# A nanobody against a Streptomyces Greek key domain

A site that mixes exposed hydrophobic side chains with charged ones poses a chemical problem: a binder must cover the greasy surface without stripping water from charges it cannot pair. Here that site lay on a Streptomyces beta/gamma crystallin 'Greek key' domain-containing protein, possibly a single domain of it. All structures and outcomes were computed, and experiments might disagree.

Target sequence: MKNLRKALAVAVAAAALCTTFATPAHAGRGSFAYRVDGWFEVFEIHDPEDGRCYNTLLGEAHGPANHTDRVAVLHRGTDCHDGAIVTFVEPGQWAPDHFGSVRFLVR

Starting nanobody: QVQLVESGGGLVQAGGSLRLSCAASGITSSIISMAWYRQDPGKQRALVARILDNGIIKYDDSVKGRFTISRDNAKNTVHLQMNSLKPEDTAVYYCNAVDKRDWEAYWGQGTQVTVSS

Predicted starting complex, target first:
Amino acid sequence: MKNLRKALAVAVAAAALCTTFATPAHAGRGSFAYRVDGWFEVFEIHDPEDGRCYNTLLGEAHGPANHTDRVAVLHRGTDCHDGAIVTFVEPGQWAPDHFGSVRFLVR
Amino acid sequence: QVQLVESGGGLVQAGGSLRLSCAASGITSSIISMAWYRQDPGKQRALVARILDNGIIKYDDSVKGRFTISRDNAKNTVHLQMNSLKPEDTAVYYCNAVDKRDWEAYWGQGTQVTVSS
């Protein structure tokens, strides 16, 4: 009886925490997909937080497809350095470019 | 921190030309991108042309060869030369800038372009 009630309370608390943190107020919707040289898998960033820098695996990504509602900014190398912008990828578009990191514009 | 003012829109016959201008004011030293977007009724804004501070330019395929984007860095002004205009170019055109300090997109109020057949 007590263990079952504790288990139910934990499940309810976990569900409540998930719903309270499901979406930041300033985040995109959708997925940003890319490939990494030497890998067969497609990698995805879901519901990206505005302005946040996302590093790809070893800085060797290419061919991003932007299925989010945000403009994506591609950078060469990691950590989205200011001088390393490759291109912008509009919602619904893709690019042939290689990149190491990506951020998504605020708004 | 960045304010954008468009000018140069109007009514023109098909085959004609217009030159849109957008002047940026405020703190403009960190603008890394200026662009023109268009908006059709009931649709989201769509990129027409973008120019980066490193000189990279991108056009939407529908305007390549007809439109030219340019930037006067001394005046923080971007221009869109629109040649061989078609009725389907009719839209509200918005100036856009991206500031690397906050990675926020700034928008002008828009200017109407109407191309009559």

Numbering runs sequentially along each chain and follows no antibody scheme. At the start, the binder's Ser33, Arg50, Leu52 and Val98 surrounded target Phe88, while its Tyr37, Leu47 and Arg50 met target Glu90. Binder Trp103, in CDR3, lay against target Val73, His75, Ile85, Arg103 and Leu105, with a backbone hydrogen bond to target Val106.

Each candidate changed the binder and was compared with the working design, the best one up to that point.

## 1. Position 104

With arginine in place of Glu104 in CDR3, the predicted outcome for target engagement was an improvement. Both side chains rested against target Val106, so the contacts did not explain the gain, though the charge reversal may have contributed. Arg104 entered the working design.

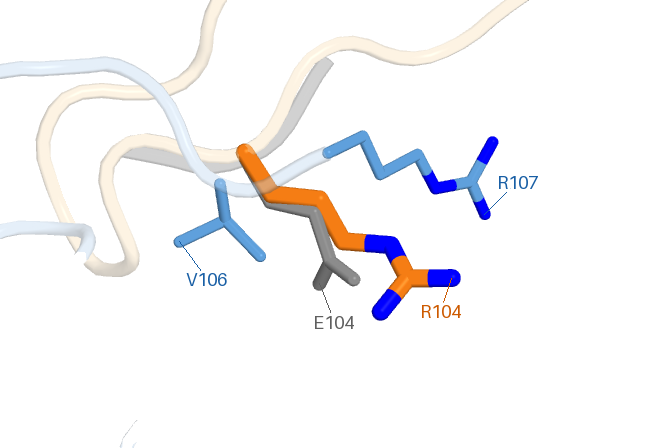
Arginine in place of Glu104 beside target Val106 and Arg107, with the old side chain gray, the new orange and the target blue. Dashes in these pictures mark polar contacts in a single prediction; a bond that most other predictions lack is treated as absent in the text.

## 2. Positions 52, 56, 104 and 105

The candidate with phenylalanine in place of Leu52, methionine in place of Ile56, tyrosine in place of Arg104 and threonine in place of Ala105 lost predicted affinity. Phe52 and Tyr104 kept their predecessors' partners, target Phe88 and Val106, and Met56 only grazed the target. Thr105 added a hydrogen bond to the backbone of target Val106, but that did not rescue the set, which was dropped.

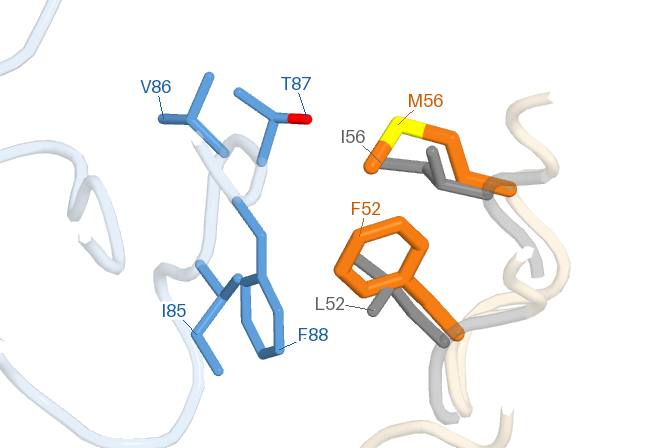
Phenylalanine in place of Leu52 and methionine in place of Ile56, with target Ile85, Val86, Thr87 and Phe88.

## 3. Position 102

For glycine in place of Asp102, the short version was likely much worse binding. The aspartate had only brushed target Val106, yet without it the binder could not be placed reliably. So faint a contact did not explain the loss, although glycine may have loosened CDR3. Asp102 stayed.

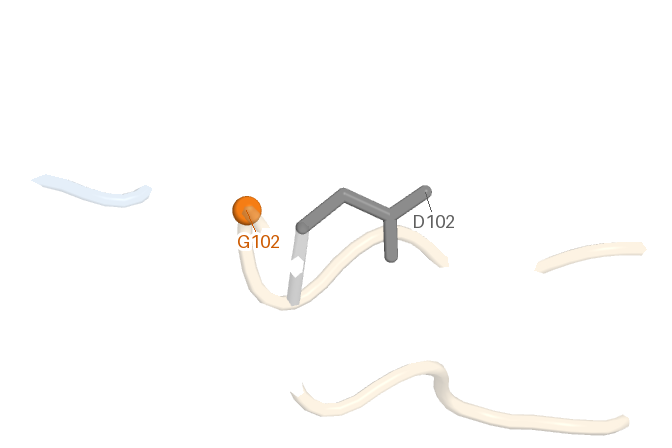
Glycine in place of Asp102, with no target residue close enough to draw.

## 4. Position 52

With phenylalanine in place of Leu52 as the sole change, binding was likely to be poorer. The new CDR2 ring still lay against target Phe88, which binder Ile32 now also reached. Aromatic pairs often associate well, but branched leucine perhaps fitted this space better, and it was kept.

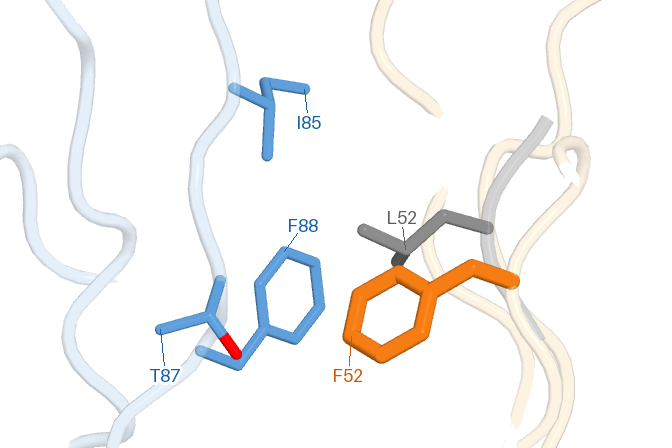
Phenylalanine in place of Leu52, with target Ile85, Thr87 and Phe88.

## 5. Position 105

Glutamate in place of Ala105 appeared to leave predicted affinity much higher. The alanine had scarcely reached target Val106, whereas the glutamate settled against target Leu105, although binder Trp103 lost touch with target Val73. Glutamate's methylene groups may have covered the leucine while its charge stayed in water. Glu105 was carried forward.

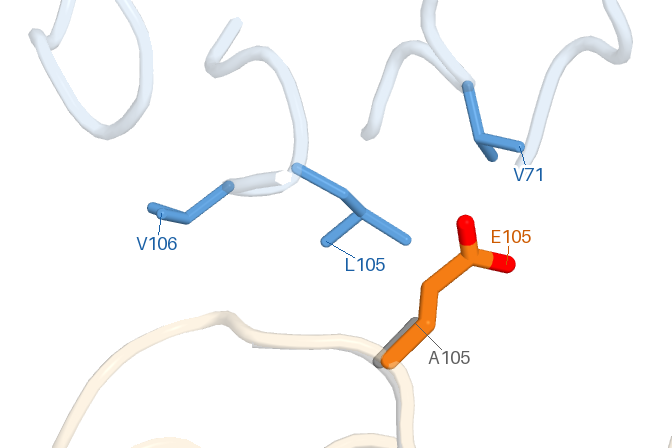
Glutamate in place of Ala105, with target Val71, Leu105 and Val106.

## 6. Positions 32, 56, 58 and 98

With methionine in place of Ile32, valine in place of both Ile56 and Lys58, and arginine in place of Val98, modelled binding was far worse than the working design's. No dependable complex emerged, and the set was discarded. Val98 had sat against target Leu105 while the others were peripheral, so a bulky charge on hydrophobic surface was a plausible but untested cause.

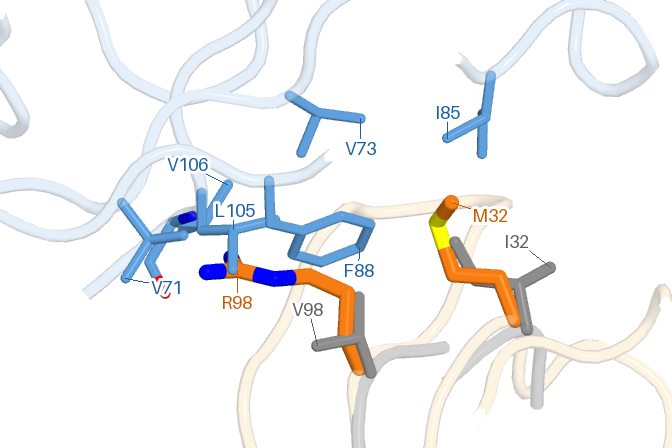
Arginine in place of Val98 and methionine in place of Ile32, laid onto the earlier pose near target Ile85, Phe88 and Leu105.

## 7. Position 50

The predicted outcome of lysine in place of Arg50 was a loss. Lysine preserved both the salt bridge to target Glu90 and the contact with target Phe88, and binder Lys58 gained a hydrogen bond to target Thr87. Charge alone seemed insufficient: arginine's flat guanidinium can lie against a ring while engaging a carboxylate, which may have suited this CDR2 position better. Arg50 remained.

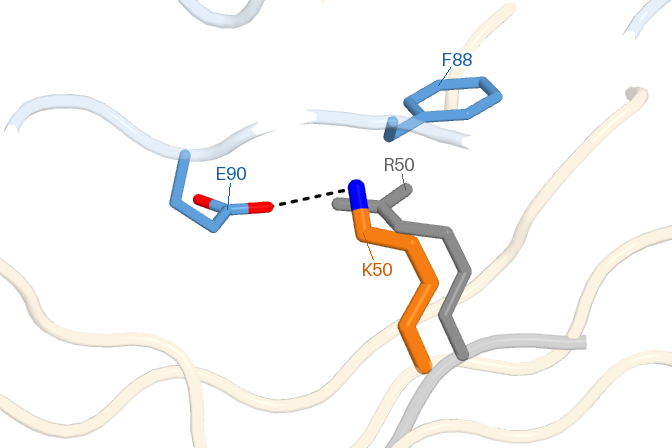
Lysine in place of Arg50, with target Phe88 and Glu90.

## 8. Position 50

The variant with tyrosine in place of Arg50 lost a great deal of predicted affinity. Tyrosine stayed against target Phe88 and hydrogen-bonded to its backbone and to target Thr87, while binder Leu52 reached target Ile85. The salt bridge to target Glu90 was gone, however, and the new contacts apparently could not replace it. The change was rejected.

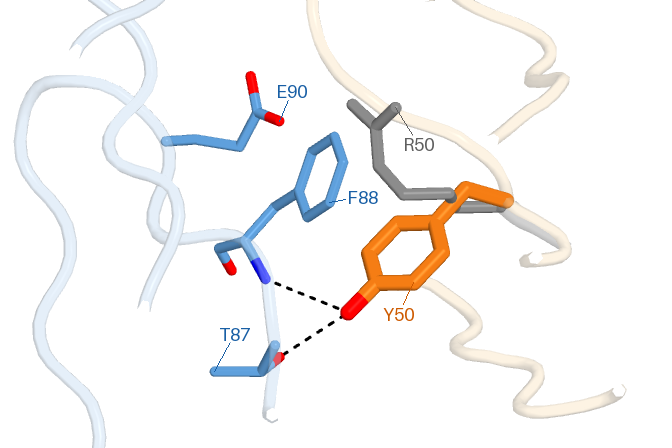
Tyrosine in place of Arg50, with target Thr87, Phe88 and Glu90.

## 9. Positions 50, 98, 100 and 104

For isoleucine in place of Arg50, methionine in place of Val98, histidine in place of Lys100 and threonine in place of Arg104, the forecast was much worse binding. The old residues had met target Phe88, Glu90, Leu105, Asp82 and Val106, but the variant had no credible placement and was dropped. Isoleucine cannot form a salt bridge, which probably mattered, though the causes could not be separated.

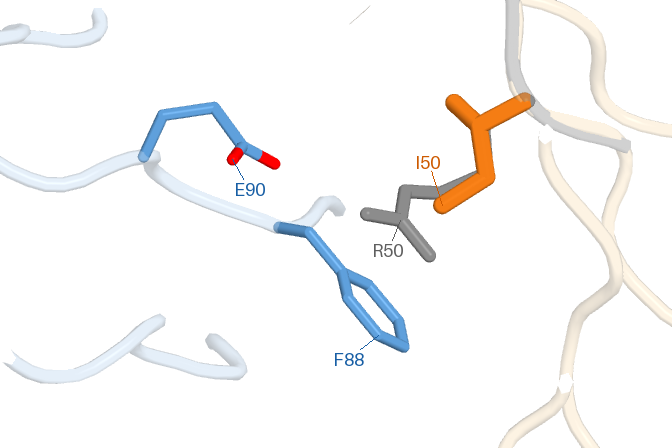
Isoleucine in place of Arg50, laid onto the earlier pose beside target Phe88 and Glu90.

## 10. Position 56

With arginine in place of Ile56, binding was likely to be comparable. Isoleucine had skimmed target Ile85 and Val86, whereas arginine lay against target Thr87 and formed a salt bridge with target Asp97. Binder Asn54 also gained a hydrogen bond to the backbone of target Ile85. Such peripheral polar contacts may only have repaid the cost of displacing water, and Ile56 stayed.

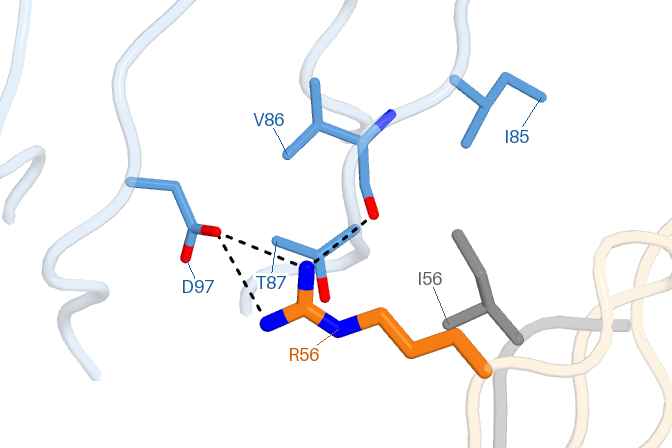
Arginine in place of Ile56, with target Ile85, Val86, Thr87 and Asp97.

## 11. Position 105

Tryptophan in place of Glu105 seemed to leave modelled affinity far lower. Glutamate had rested against target Leu105, but with tryptophan the binder's position became uncertain. A rigid indole may have been too large for a spot that accepted alanine and favored glutamate. Glu105 was retained.

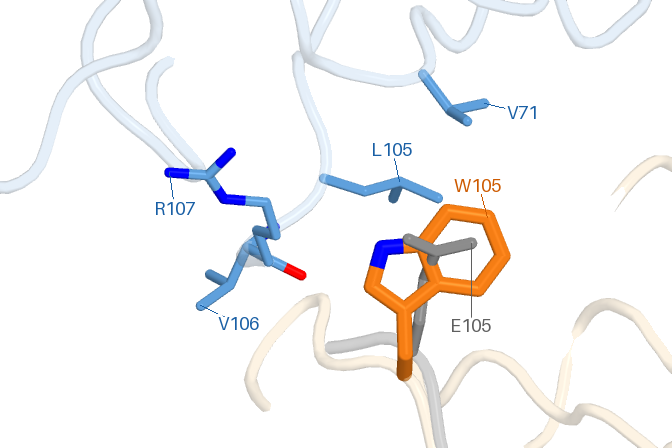
Tryptophan in place of Glu105, with target Val71, Leu105, Val106 and Arg107.

## 12. Position 31

After leucine was put in place of Ile31 in CDR1, predicted binding was on par with the working design's. Neither isomer made lasting contact with the target, which probably explained the indifference. Gains elsewhere, including a backbone hydrogen bond from binder Glu105 to target Val106, brought no clear benefit, so the change was not adopted.

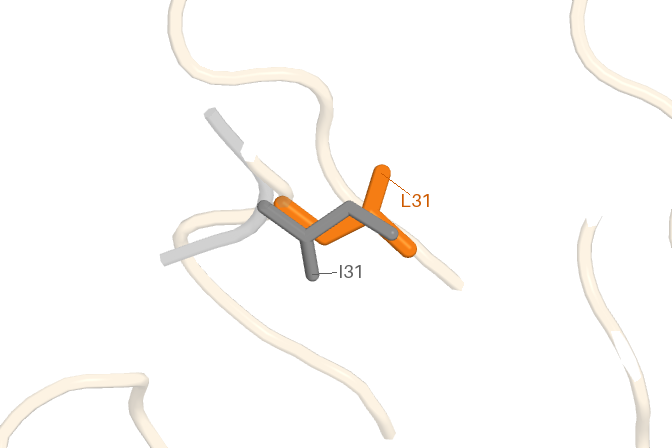
Leucine in place of Ile31, with no target residue near enough to show.

## 13. Position 32

For leucine in place of Ile32, the predicted outcome was essentially no change. Isoleucine had lightly touched target Ile85 and Phe88, and leucine sat more firmly against the former. This edge of the hydrophobic patch seemed to accept either shape, and Ile32 stayed.

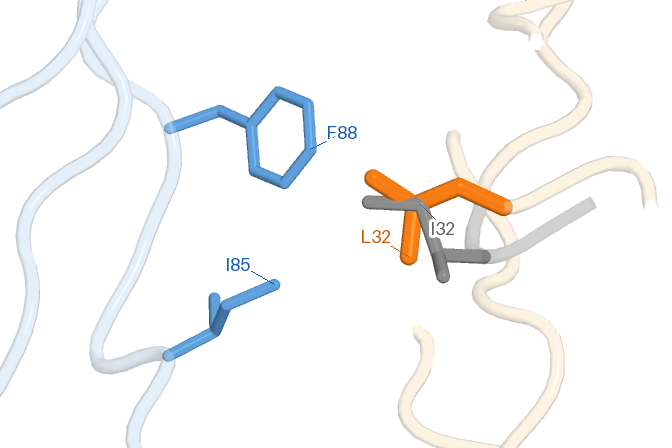
Leucine in place of Ile32, with target Ile85 and Phe88.

## 14. Position 100

The candidate with threonine in place of Lys100 roughly kept its predicted affinity. Both CDR3 residues lay against target Asp82. The lysine had formed no salt bridge there, which may be why its charge was dispensable. The working design was unchanged.

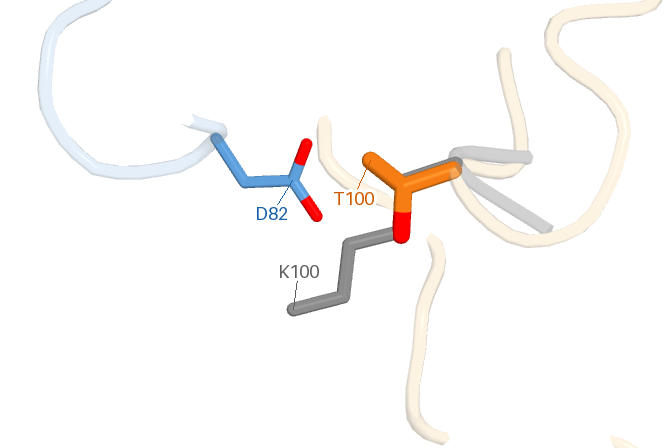
Threonine in place of Lys100, beside target Asp82.

## 15. Positions 29, 54, 98 and 104

For aspartate in place of both Ser29 and Asn54, alanine in place of Val98 and glutamate in place of Arg104, the verdict was likely much worse binding. Contacts shifted little: Asp29 stayed clear of the target, Asp54 grazed target Ile85, Ala98 met target Phe88 and Leu105, and Glu104 kept target Val106. Undoing the earlier gain at 104 probably contributed, and the added negative charge may have too. The set was dropped.

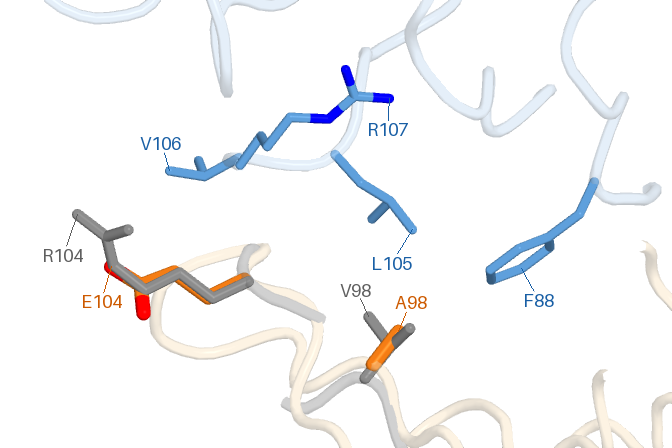
Alanine in place of Val98 and glutamate in place of Arg104, with target Phe88, Leu105, Val106 and Arg107.

## 16. Position 52

With arginine in place of Leu52, binding was likely to be far poorer. Leucine had covered part of target Phe88, and the variant yielded no trustworthy complex. Together with the phenylalanine result, this suggested a space suited to a compact aliphatic side chain. Leu52 stayed.

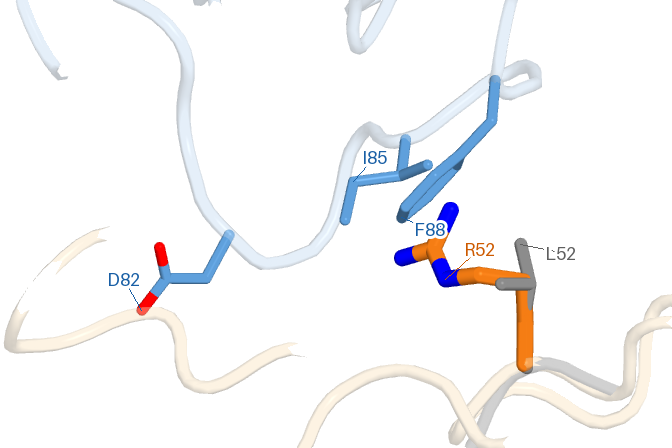
Arginine in place of Leu52, laid onto the earlier pose near target Asp82, Ile85 and Phe88.

## 17. Positions 54, 56, 100 and 102

Aspartate in place of Asn54, arginine in place of Ile56, serine in place of Lys100 and tyrosine in place of Asp102 together appeared to leave predicted affinity higher. Arg56 now hydrogen-bonded to the backbone of target Ile85 and Val86, despite the nearby like charge of target Arg76. Asp54 made no lasting contact, while Ser100 and Tyr102 only brushed target Asp82 and Val106, respectively.

Elsewhere, binder Trp103 gained target Val73 and Asp82, and binder Glu105 formed a backbone hydrogen bond with target Val106. Arg56 alone had been neutral, so no single change could be credited. All four entered the working design.

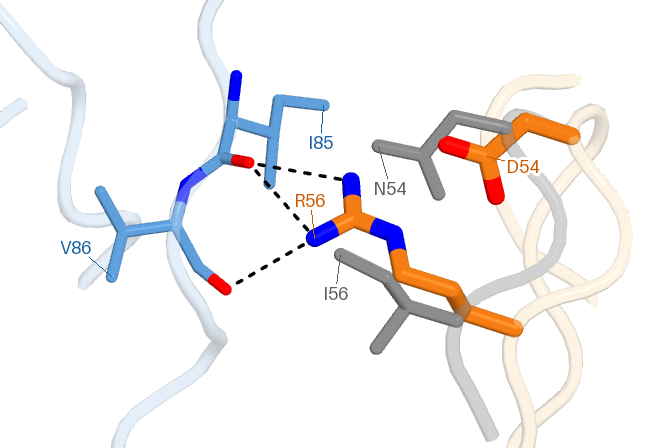
Arginine in place of Ile56 and aspartate in place of Asn54, with target Ile85 and Val86.

## 18. Positions 32, 52, 56 and 102

With valine in place of Ile32, phenylalanine in place of Leu52, serine in place of Arg56 and glycine in place of Tyr102, modelled binding was worse than the working design's. Ser56 lost the arginine's backbone hydrogen bonds, binder Trp103 left target Asp82, and Val32 and Gly102 remained marginal. Phe52 met target Thr87 as well as Phe88, but had been unfavorable alone and may have shared the blame. The set was rejected.

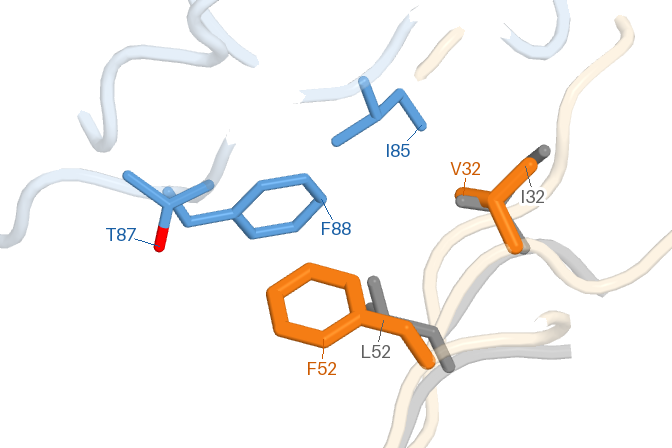
Phenylalanine in place of Leu52 and valine in place of Ile32, with target Ile85, Thr87 and Phe88.

## What the target wants

The best design was candidate 17, carrying Asp54, Arg56, Ser100, Tyr102, Arg104 and Glu105. Its predicted binding was far better than the starting nanobody's, and its interface was modelled with confidence.

Final sequence: QVQLVESGGGLVQAGGSLRLSCAASGITSSIISMAWYRQDPGKQRALVARILDDGRIKYDDSVKGRFTISRDNAKNTVHLQMNSLKPEDTAVYYCNAVDSRYWREYWGQGTQVTVSS

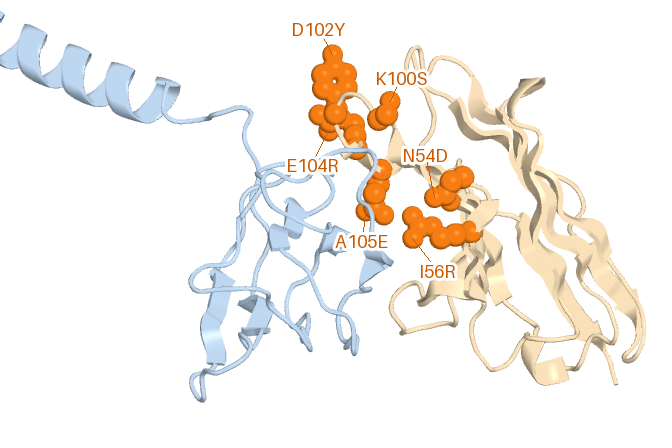
The final complex, with the target pale blue, the binder pale orange and side chains that differ from the start as orange spheres.

Around target Phe88 and Glu90, the predictions favored arginine at binder position 50, serving both ring and carboxylate, and compact leucine at 52. Binder Ser33, Tyr37 and Leu47 supported this region, and Trp103 spanned the neighboring patch, though none of these was varied.

Along target Leu105 to Arg107, they favored long, flexible side chains in CDR3: Arg104 and Glu105 lay against hydrophobic residues and, in the final model, hydrogen-bonded to the target's backbone. Small, nonpolar Val98 was worth keeping on weaker evidence, since it was only changed in combinations. Binder positions 31, 32, 56 and 100 offered some latitude.

The predictions argued against replacing Arg50, even with lysine, and against phenylalanine or arginine at 52, glycine at 102 and tryptophan at 105. Extra hydrogen bonds or salt bridges did not by themselves signal better predicted binding.